The target is the PWI domain-containing protein from Polarella glacialis.

Target sequence: MRNLIKQVPTDKKKAFEFEIDWQCVHDHNIIEKKLRPWVKKKVTEFLGNEEQGMIEFIMRKVTAQSKPEGILAELEGFLDDEAENFTLKMWRMLIFEVLRVKAR

Starting minibinder: LLRAIRYSPRTIRQVAVMAARGRQKQADPELVRIVEKILRDNPARLRRLARKFAANGGIDPDDD

This is the structural model for those sequences.
């Protein structure tokens, strides 16, 4: 697993254009095992409490394989400058977990 | 004399709609409901967003 994180694009455009292996995401339960705990943590940090509605909204969008640009656009009005960083980190985590599972 | 600013339910909803819509043509109704609840529970965030959108000419934050 050497240099795996370096294969994950840091550039927003490249990260959002990365072709996610959604079958792998589903087969290894990546959304529930990895993404949900992280999203819960970040939403709680940003909002000051555990807003289940916002957490579930975000999880539904990822589960539905929504485009990351669309998720960002939906969150920008509420999260302002933090929406881009949140969405990019979430997407980079998704990419990383797929690559990690495949490298095992 | 200190005066607490309260936003009417109508104004809170307007702020939630604008926040949930952003630059899109229309907001996801589920996100509107989620944001409206969050703004009711967080007066400081509601005030900040209400002032942001009032500066853009869309909302009267002191609406009765």
């Amino acid at each position: 697993m050497r240099n795996l994180i370096k294969q994950v694009p840091t550039d927003k455009k490249k990260a959002f254009e990365f072709e996610i292996d959604w079958q792998c995401v589903h087969d290894h339960n990546i959304i529930e095992k990895k993404l949900r705990p992280w999203v819960k943590k970040k939403v709680t940090e940003f909002l000051g409490n555990e807003e289940q509605g916002m957490i579930e909204f975000i999880m539904r969008k990822v589960t539905a394989q929504s485009k990351p640009e669309g998720i960002l656009a939906e969150l920008e009005g509420f999260l302002d400058d933090e929406a881009e960083n949140f969405t990019l980190k979430m997407w980079r985590m998704l990419i990383f977990e797929v690559l990690r599972v495949k490298a095992r | 004399l200190l005066r607490a600013i309260r936003y009417s339910p109508r104004t809170i909803r307007q702020v939630a709609v604008m926040a949930a819509r952003g630059r899109q043509k229309q907001a996801d109704p589920e996100l509107v409901r989620i944001v409206e609840k969050i703004l009711r529970d967080n007066p400081a965030r509601l005030r900040r967003l209400a002032r942001k959108f009032a500066a853009n000419g869309g909302i009267d934050p002191d609406d009765d």

All structures and binding effects here are model predictions, and experiments might show something different.

## Round 1

The first changes were A20H/I34T/K37Y. Binder Ala20 grazed target Glu74, Ile34 lay against target Gly53, Met54 and Phe57, and Lys37 formed a salt bridge with target Glu51.

The set rendered the binder far less potent in the prediction, and the starting design remained the current lead. No reliable pose emerged. A smaller, polar threonine may have suited the hydrophobic patch poorly, and tyrosine could not replace lysine's charge.

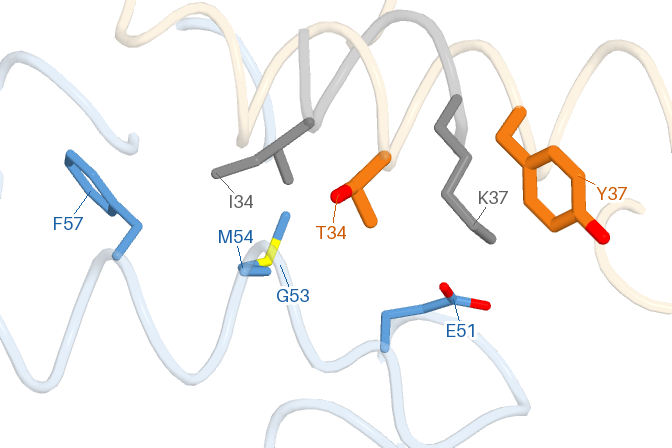
I34T/K37Y near target Glu51, Gly53, Met54 and Phe57, with old side chains gray, new ones orange and target residues blue. Dashes in these pictures mark polar contacts in a single prediction; the text follows the consensus of the predictions, so the two can differ.

## Round 2

Next came A20D/L31P/L39S. Binder Leu31 rested on target Met54, Phe57 and Glu74, while Ala20 and Leu39 only brushed target Glu74 and Phe78, respectively.

The model suggested much lower affinity, and the changes were dropped. The binder could not be placed with confidence. Proline may have disrupted its second helix, and Asp20 may have been repelled by target Glu74.

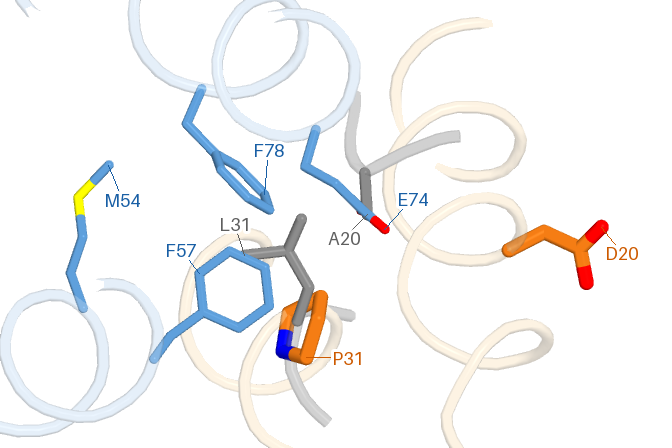
L31P/A20D beside target Met54, Phe57, Glu74 and Phe78.

## Round 3

In T11V/L31F/D41R, binder Thr11 had no lasting target contact, Leu31 covered target Met54, Phe57 and Glu74, and Asp41 sat near the like-charged target Glu51.

These changes boosted predicted binding, and the variant became the current lead. Phe31 nestled against target Met54 and Phe57, Arg41 formed a salt bridge with target Glu51, and Val11 stayed off the interface. Binder Asn42 gained a hydrogen bond to the backbone of target Leu47, though Asp28 lost hold of target Phe57 and Lys61. Turning repulsion into attraction and enlarging a hydrophobic side chain were both plausible contributors.

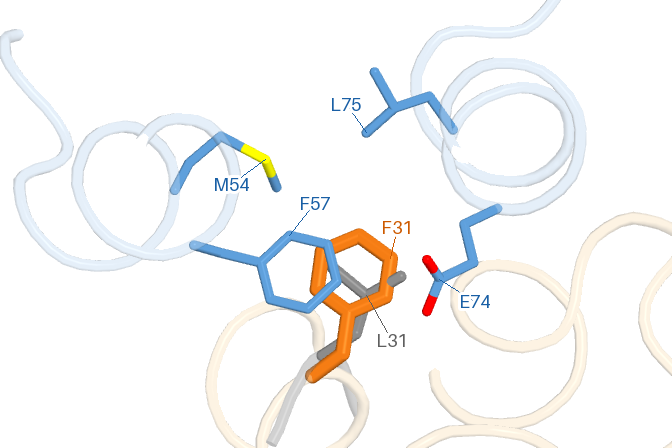
L31F with target Met54, Phe57, Glu74 and Leu75.

## Round 4

L1Q/Q26E/R40Y altered two loop positions and one in the binder's second helix. None of the old residues touched the target consistently.

Grafting the set onto the current lead improved its modelled grip, and all three changes were carried forward. The new residues made no steady contacts either, and binder Leu39 eased away from target Phe78, so the contacts did not explain the gain.

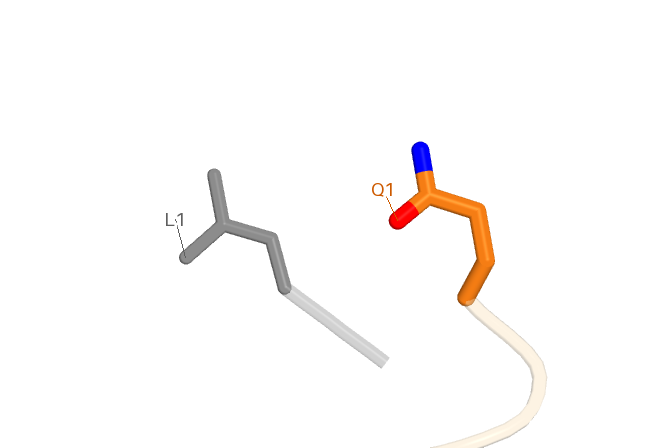
L1Q, with the old binder laid onto the new pose and no target residue near enough to draw.

## Round 5

Q24R/F31L/R41D restored two starting residues and changed a loop glutamine. Binder Gln24 had leaned on target Glu74, Phe31 on target Met54, Phe57 and Glu74, and Arg41 had paired with target Glu51.

The combination made the binder much less potent by prediction and was discarded. Arg24 added a salt bridge to target Glu74 and Leu31 kept the same partners, but Asp41 again faced target Glu51, even as binder Lys37 took over that bridge. Binder Arg23 also lost its contacts with target Ala73. Renewed repulsion and a smaller side chain at 31 probably outweighed the added charge pairs.

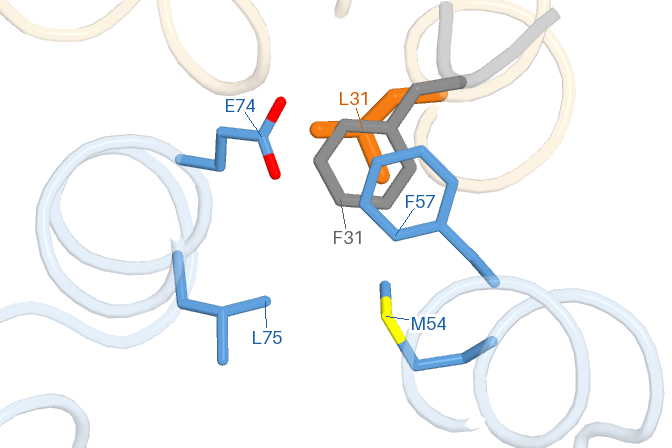
F31L among target Met54, Phe57, Glu74 and Leu75.

## Round 6

A19F/F31W/R41Y put larger or different aromatic groups at three interface positions. Binder Ala19 had touched target Phe78 and shared a backbone hydrogen bond with it, Phe31 had covered target Met54, Phe57 and Glu74, and Arg41 had bridged to target Glu51.

Computed affinity ended up far lower, so the current lead stood. The pose shifted, with Phe19 meeting target Gly77 instead of Phe78 and Tyr41 moving to target Asn49. Trp31 left target Met54, reached Gly77 and Phe78, and hydrogen-bonded to Glu74. Binder Arg23 lost its bonds to target Ala73 and Glu76. The rings were likely too bulky for the original fit.

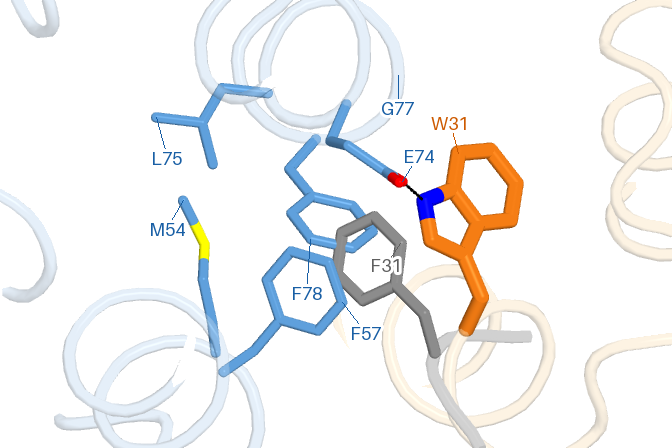
F31W with target Met54, Phe57, Glu74, Gly77 and Phe78.

## Round 7

The changes were I34M/R48E/L49F. Binder Ile34 spanned target Gly53, Met54 and Phe57, Arg48 lightly contacted target Asp80 and Glu82, and Leu49 sat against target Phe78.

In this binder, the set sharply reduced predicted binding and was not kept. Met34 missed target Phe57, Glu48 had no steady partner, and Phe49 still met target Phe78. Binder Asn42 and Arg45 lost hydrogen bonds to the backbone of target Leu47 and Phe78, respectively. Poorer coverage of Phe57 and an acid facing acidic residues could both have hurt.

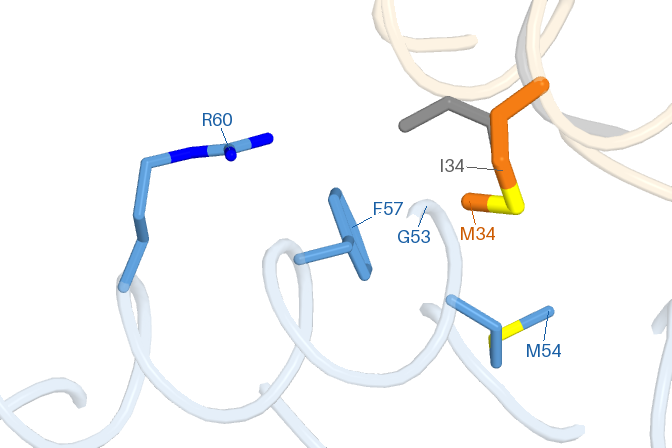
I34M near target Gly53, Met54, Phe57 and Arg60.

## Round 8

R23G/R45K/R48N replaced three binder arginines. Arg23 had lain along target Ala73 and Glu76, with a backbone hydrogen bond to the first and a salt bridge to the second. Arg45 had touched target Leu47 and Phe78, hydrogen-bonded to the backbone of Phe46 and Phe78, and paired with Glu82. Arg48 had skimmed target Asp80 and Glu82.

The substitutions loosened the predicted grip and were set aside. Gly23 only grazed target Ala73, and Asn48 made no lasting contact. Lys45 held target Leu47 and Phe78 but lost Phe46 and Glu82, probably because lysine cannot bond in as many directions as arginine.

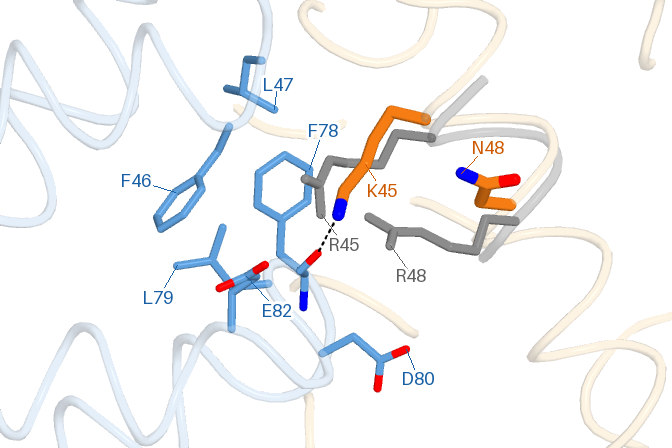
R45K/R48N beside target Phe46, Leu47, Phe78, Asp80 and Glu82.

## Round 9

In E30Y/F31L/R45H, binder Glu30 had a salt bridge to target Arg60, and Phe31 lay on target Met54, Phe57 and Glu74. Arg45 linked target Phe46, Leu47, Phe78 and Glu82.

The trio left the binder far less potent in the model and was rejected. There was no dependable pose to inspect. Short, mostly neutral histidine was unlikely to reproduce arginine's bonds, and tyrosine removed the charge facing target Arg60.

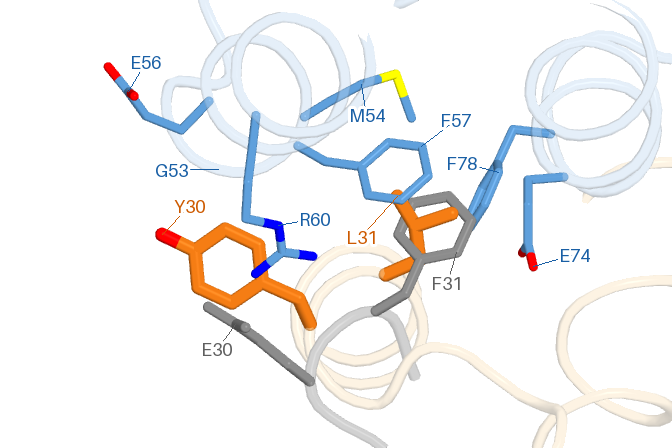
F31L/E30Y near target Met54, Phe57, Arg60 and Glu74.

## Round 10

M18Q/K25D/G58L changed one position in the binder's first helix and two in loops, all without steady target contacts.

The model put affinity higher than before, and this variant became the current lead. Gln18 just reached target Gly77, while Asp25 and Leu58 stayed clear. So faint a contact offered little explanation.

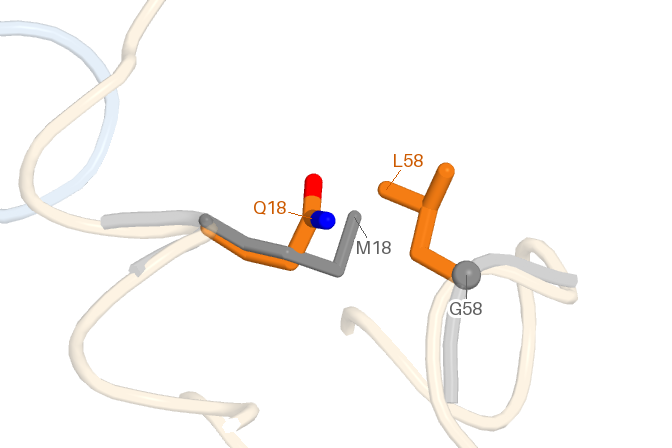
M18Q/G58L, with no target residue close enough to draw.

## Round 11

A19L/G22W/E30W enlarged three binder residues. Ala19 had contacted target Phe78 through both packing and a backbone hydrogen bond, Gly22 had skirted target Ala73, Glu74 and Gly77, and Glu30 now only brushed target Arg60.

Predicted binding fell steeply, and the current lead was retained. The complex had no trustworthy pose. Positions 19 and 22 may have lain too close to the target to take large side chains.

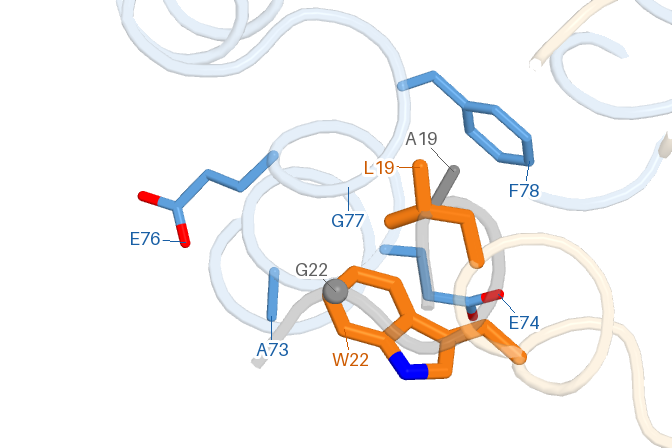
A19L/G22W against target Ala73, Glu74, Glu76, Gly77 and Phe78.

## Round 12

The next set was A20H/G22N/I38Y. Binder Ala20 and Gly22 lightly touched the stretch around target Glu74, while Ile38 sat among target Leu47, Glu51, Met54 and Phe78.

Adding these changes greatly weakened the computed grip, so they were dropped. The binder's placement was uncertain. Tyrosine may have overfilled the site of Ile38, and the other two changes may have crowded the target.

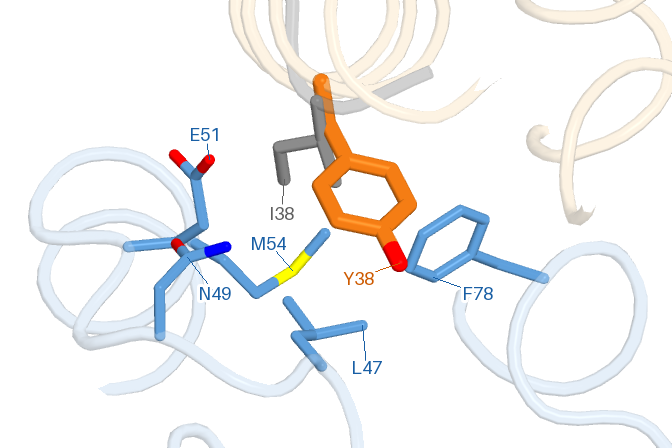
I38Y amid target Leu47, Asn49, Glu51, Met54 and Phe78.

## Round 13

In I34V/L49M/F53H, binder Ile34 covered target Gly53, Met54 and Phe57, Leu49 met target Phe78, and Phe53 grazed target Gly77.

The set rendered the binder much less potent, as modelled, and was not carried forward. Met49 and His53 kept the old contacts, but Val34 fell short of target Phe57, and binder Asn42 lost its bond to target Leu47. Methionine at 34 had also missed Phe57, suggesting that both isoleucine's length and its branching mattered.

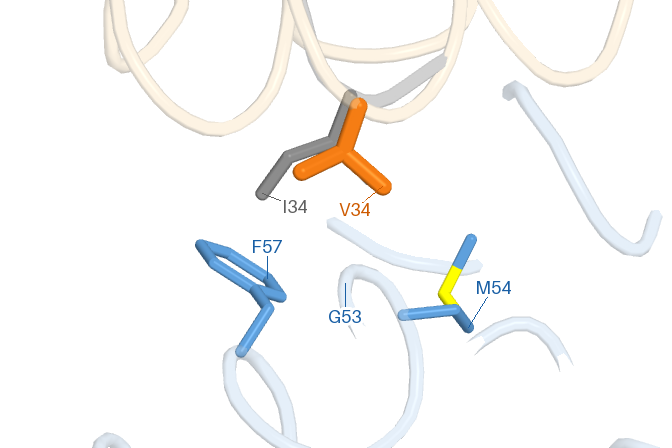
I34V beside target Gly53, Met54 and Phe57.

## Round 14

Before Q24V/R41M/R48E, binder Gln24 rested on target Glu74, and Arg41 and Arg48 formed salt bridges with target Glu51 and Asp80, respectively.

The model indicated far lower affinity, leaving the current lead in place. Val24 touched target Ala73 and Glu74, but Met41 and Glu48 had no steady partners, and binder Arg45 lost target Leu47 and Glu82. Although binder Lys37 picked up target Glu51, removing positive charge opposite this acidic surface was the likely cost.

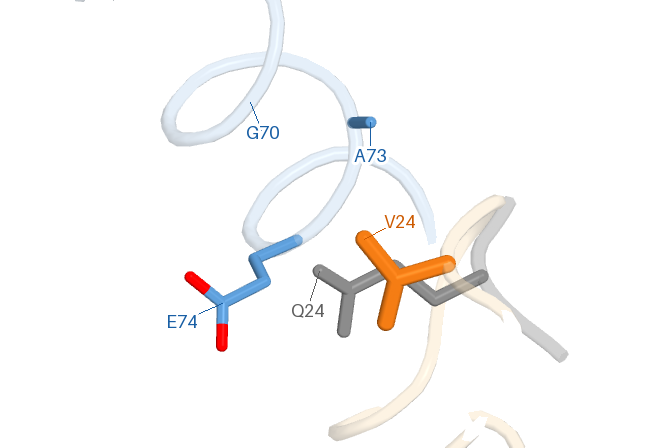
Q24V near target Gly70, Ala73 and Glu74.

## Round 15

R23S/I38L/L39D affected the binder's loop and second helix. Arg23 had held target Ala73 and Glu76, Ile38 had sat among target Leu47, Glu51, Met54 and Phe78, and Leu39 had brushed target Phe78.

These changes strongly reduced predicted binding and were discarded. No pose was reliable. Serine lacked the charge to pair with target Glu76, aspartate likely put a charge near Phe78's ring, and leucine's different branching may have fitted poorly.

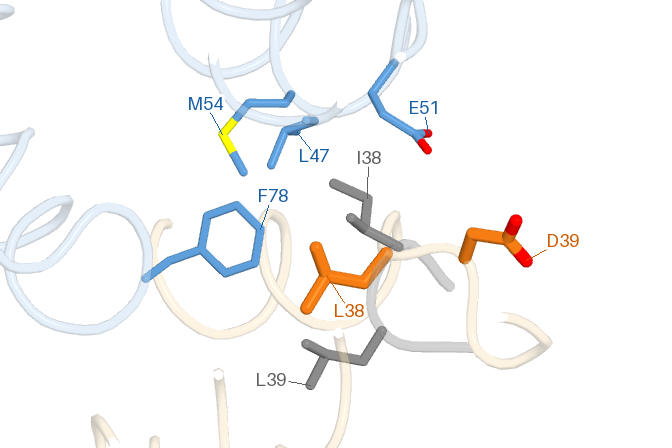
I38L/L39D, with the variant laid onto the earlier design's pose, near target Leu47, Glu51, Met54 and Phe78.

## Round 16

In R23L/F31L/V35A, binder Arg23 engaged target Ala73 and Glu76, Phe31 lay against target Met54, Phe57 and Glu74, and Val35 touched target Phe78.

Grafting them onto the current lead loosened its predicted grip considerably, and they were not kept. Leu23 preserved the packing and backbone hydrogen bond but not the salt bridge to target Glu76. Leu31 traded target Glu74 for Phe78, and Ala35 still reached Phe78. The lost charge pair and reduced hydrophobic bulk probably both contributed.

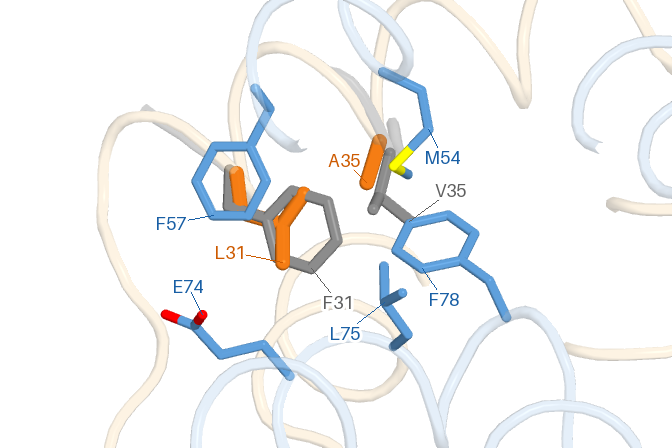
F31L/V35A with target Met54, Phe57, Glu74, Leu75 and Phe78.

## What the predictions favored

The best design was the lead from round 10, combining T11V/L31F/D41R, L1Q/Q26E/R40Y and M18Q/K25D/G58L. It was predicted to bind far better than the start, with a confidently modelled interface.

Final sequence: QLRAIRYSPRVIRQVAVQAARGRQDEADPEFVRIVEKILYRNPARLRRLARKFAANGLIDPDDD

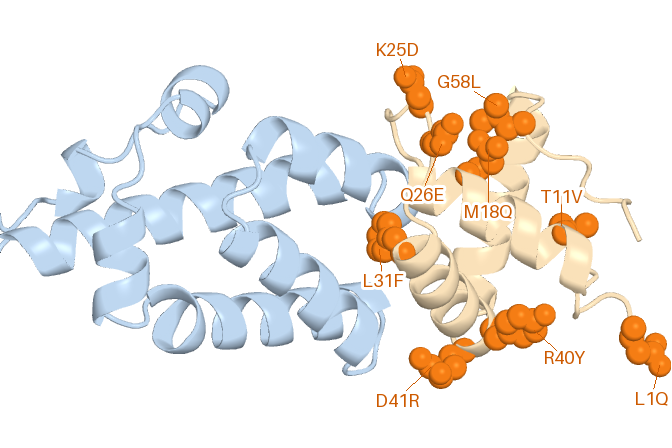
The final complex, with the target pale blue, the binder pale orange and side chains that differ from the start as orange spheres.

Changes always came in threes, so preferences at single positions were inferences. The predictions favored a closely fitted hydrophobic center: binder Phe31 and Ile34 over target Met54 and Phe57, Ile38 among target Leu47, Met54 and Phe78, and Val35 and Leu49 against target Phe78. Small binder residues at 19, 20 and 22 appeared to suit the close approach to the target's Ala73 to Phe78 stretch.

Around that center, they favored positive side chains facing the target's acids: binder Arg23 to Glu76, Arg41 to Glu51, Arg45 to Glu82, and Arg48 and Lys52 to Asp80. Binder Ala19, Arg23, Asn42 and Arg45 also supplied hydrogen bonds to the target's backbone.

The patterns to avoid were acidic residues at binder positions 41 and 48, replacement of the interface arginines, added bulk at 19, 20 or 22, and reshaping of Phe31, Ile34 or Ile38, even by similar hydrophobic residues.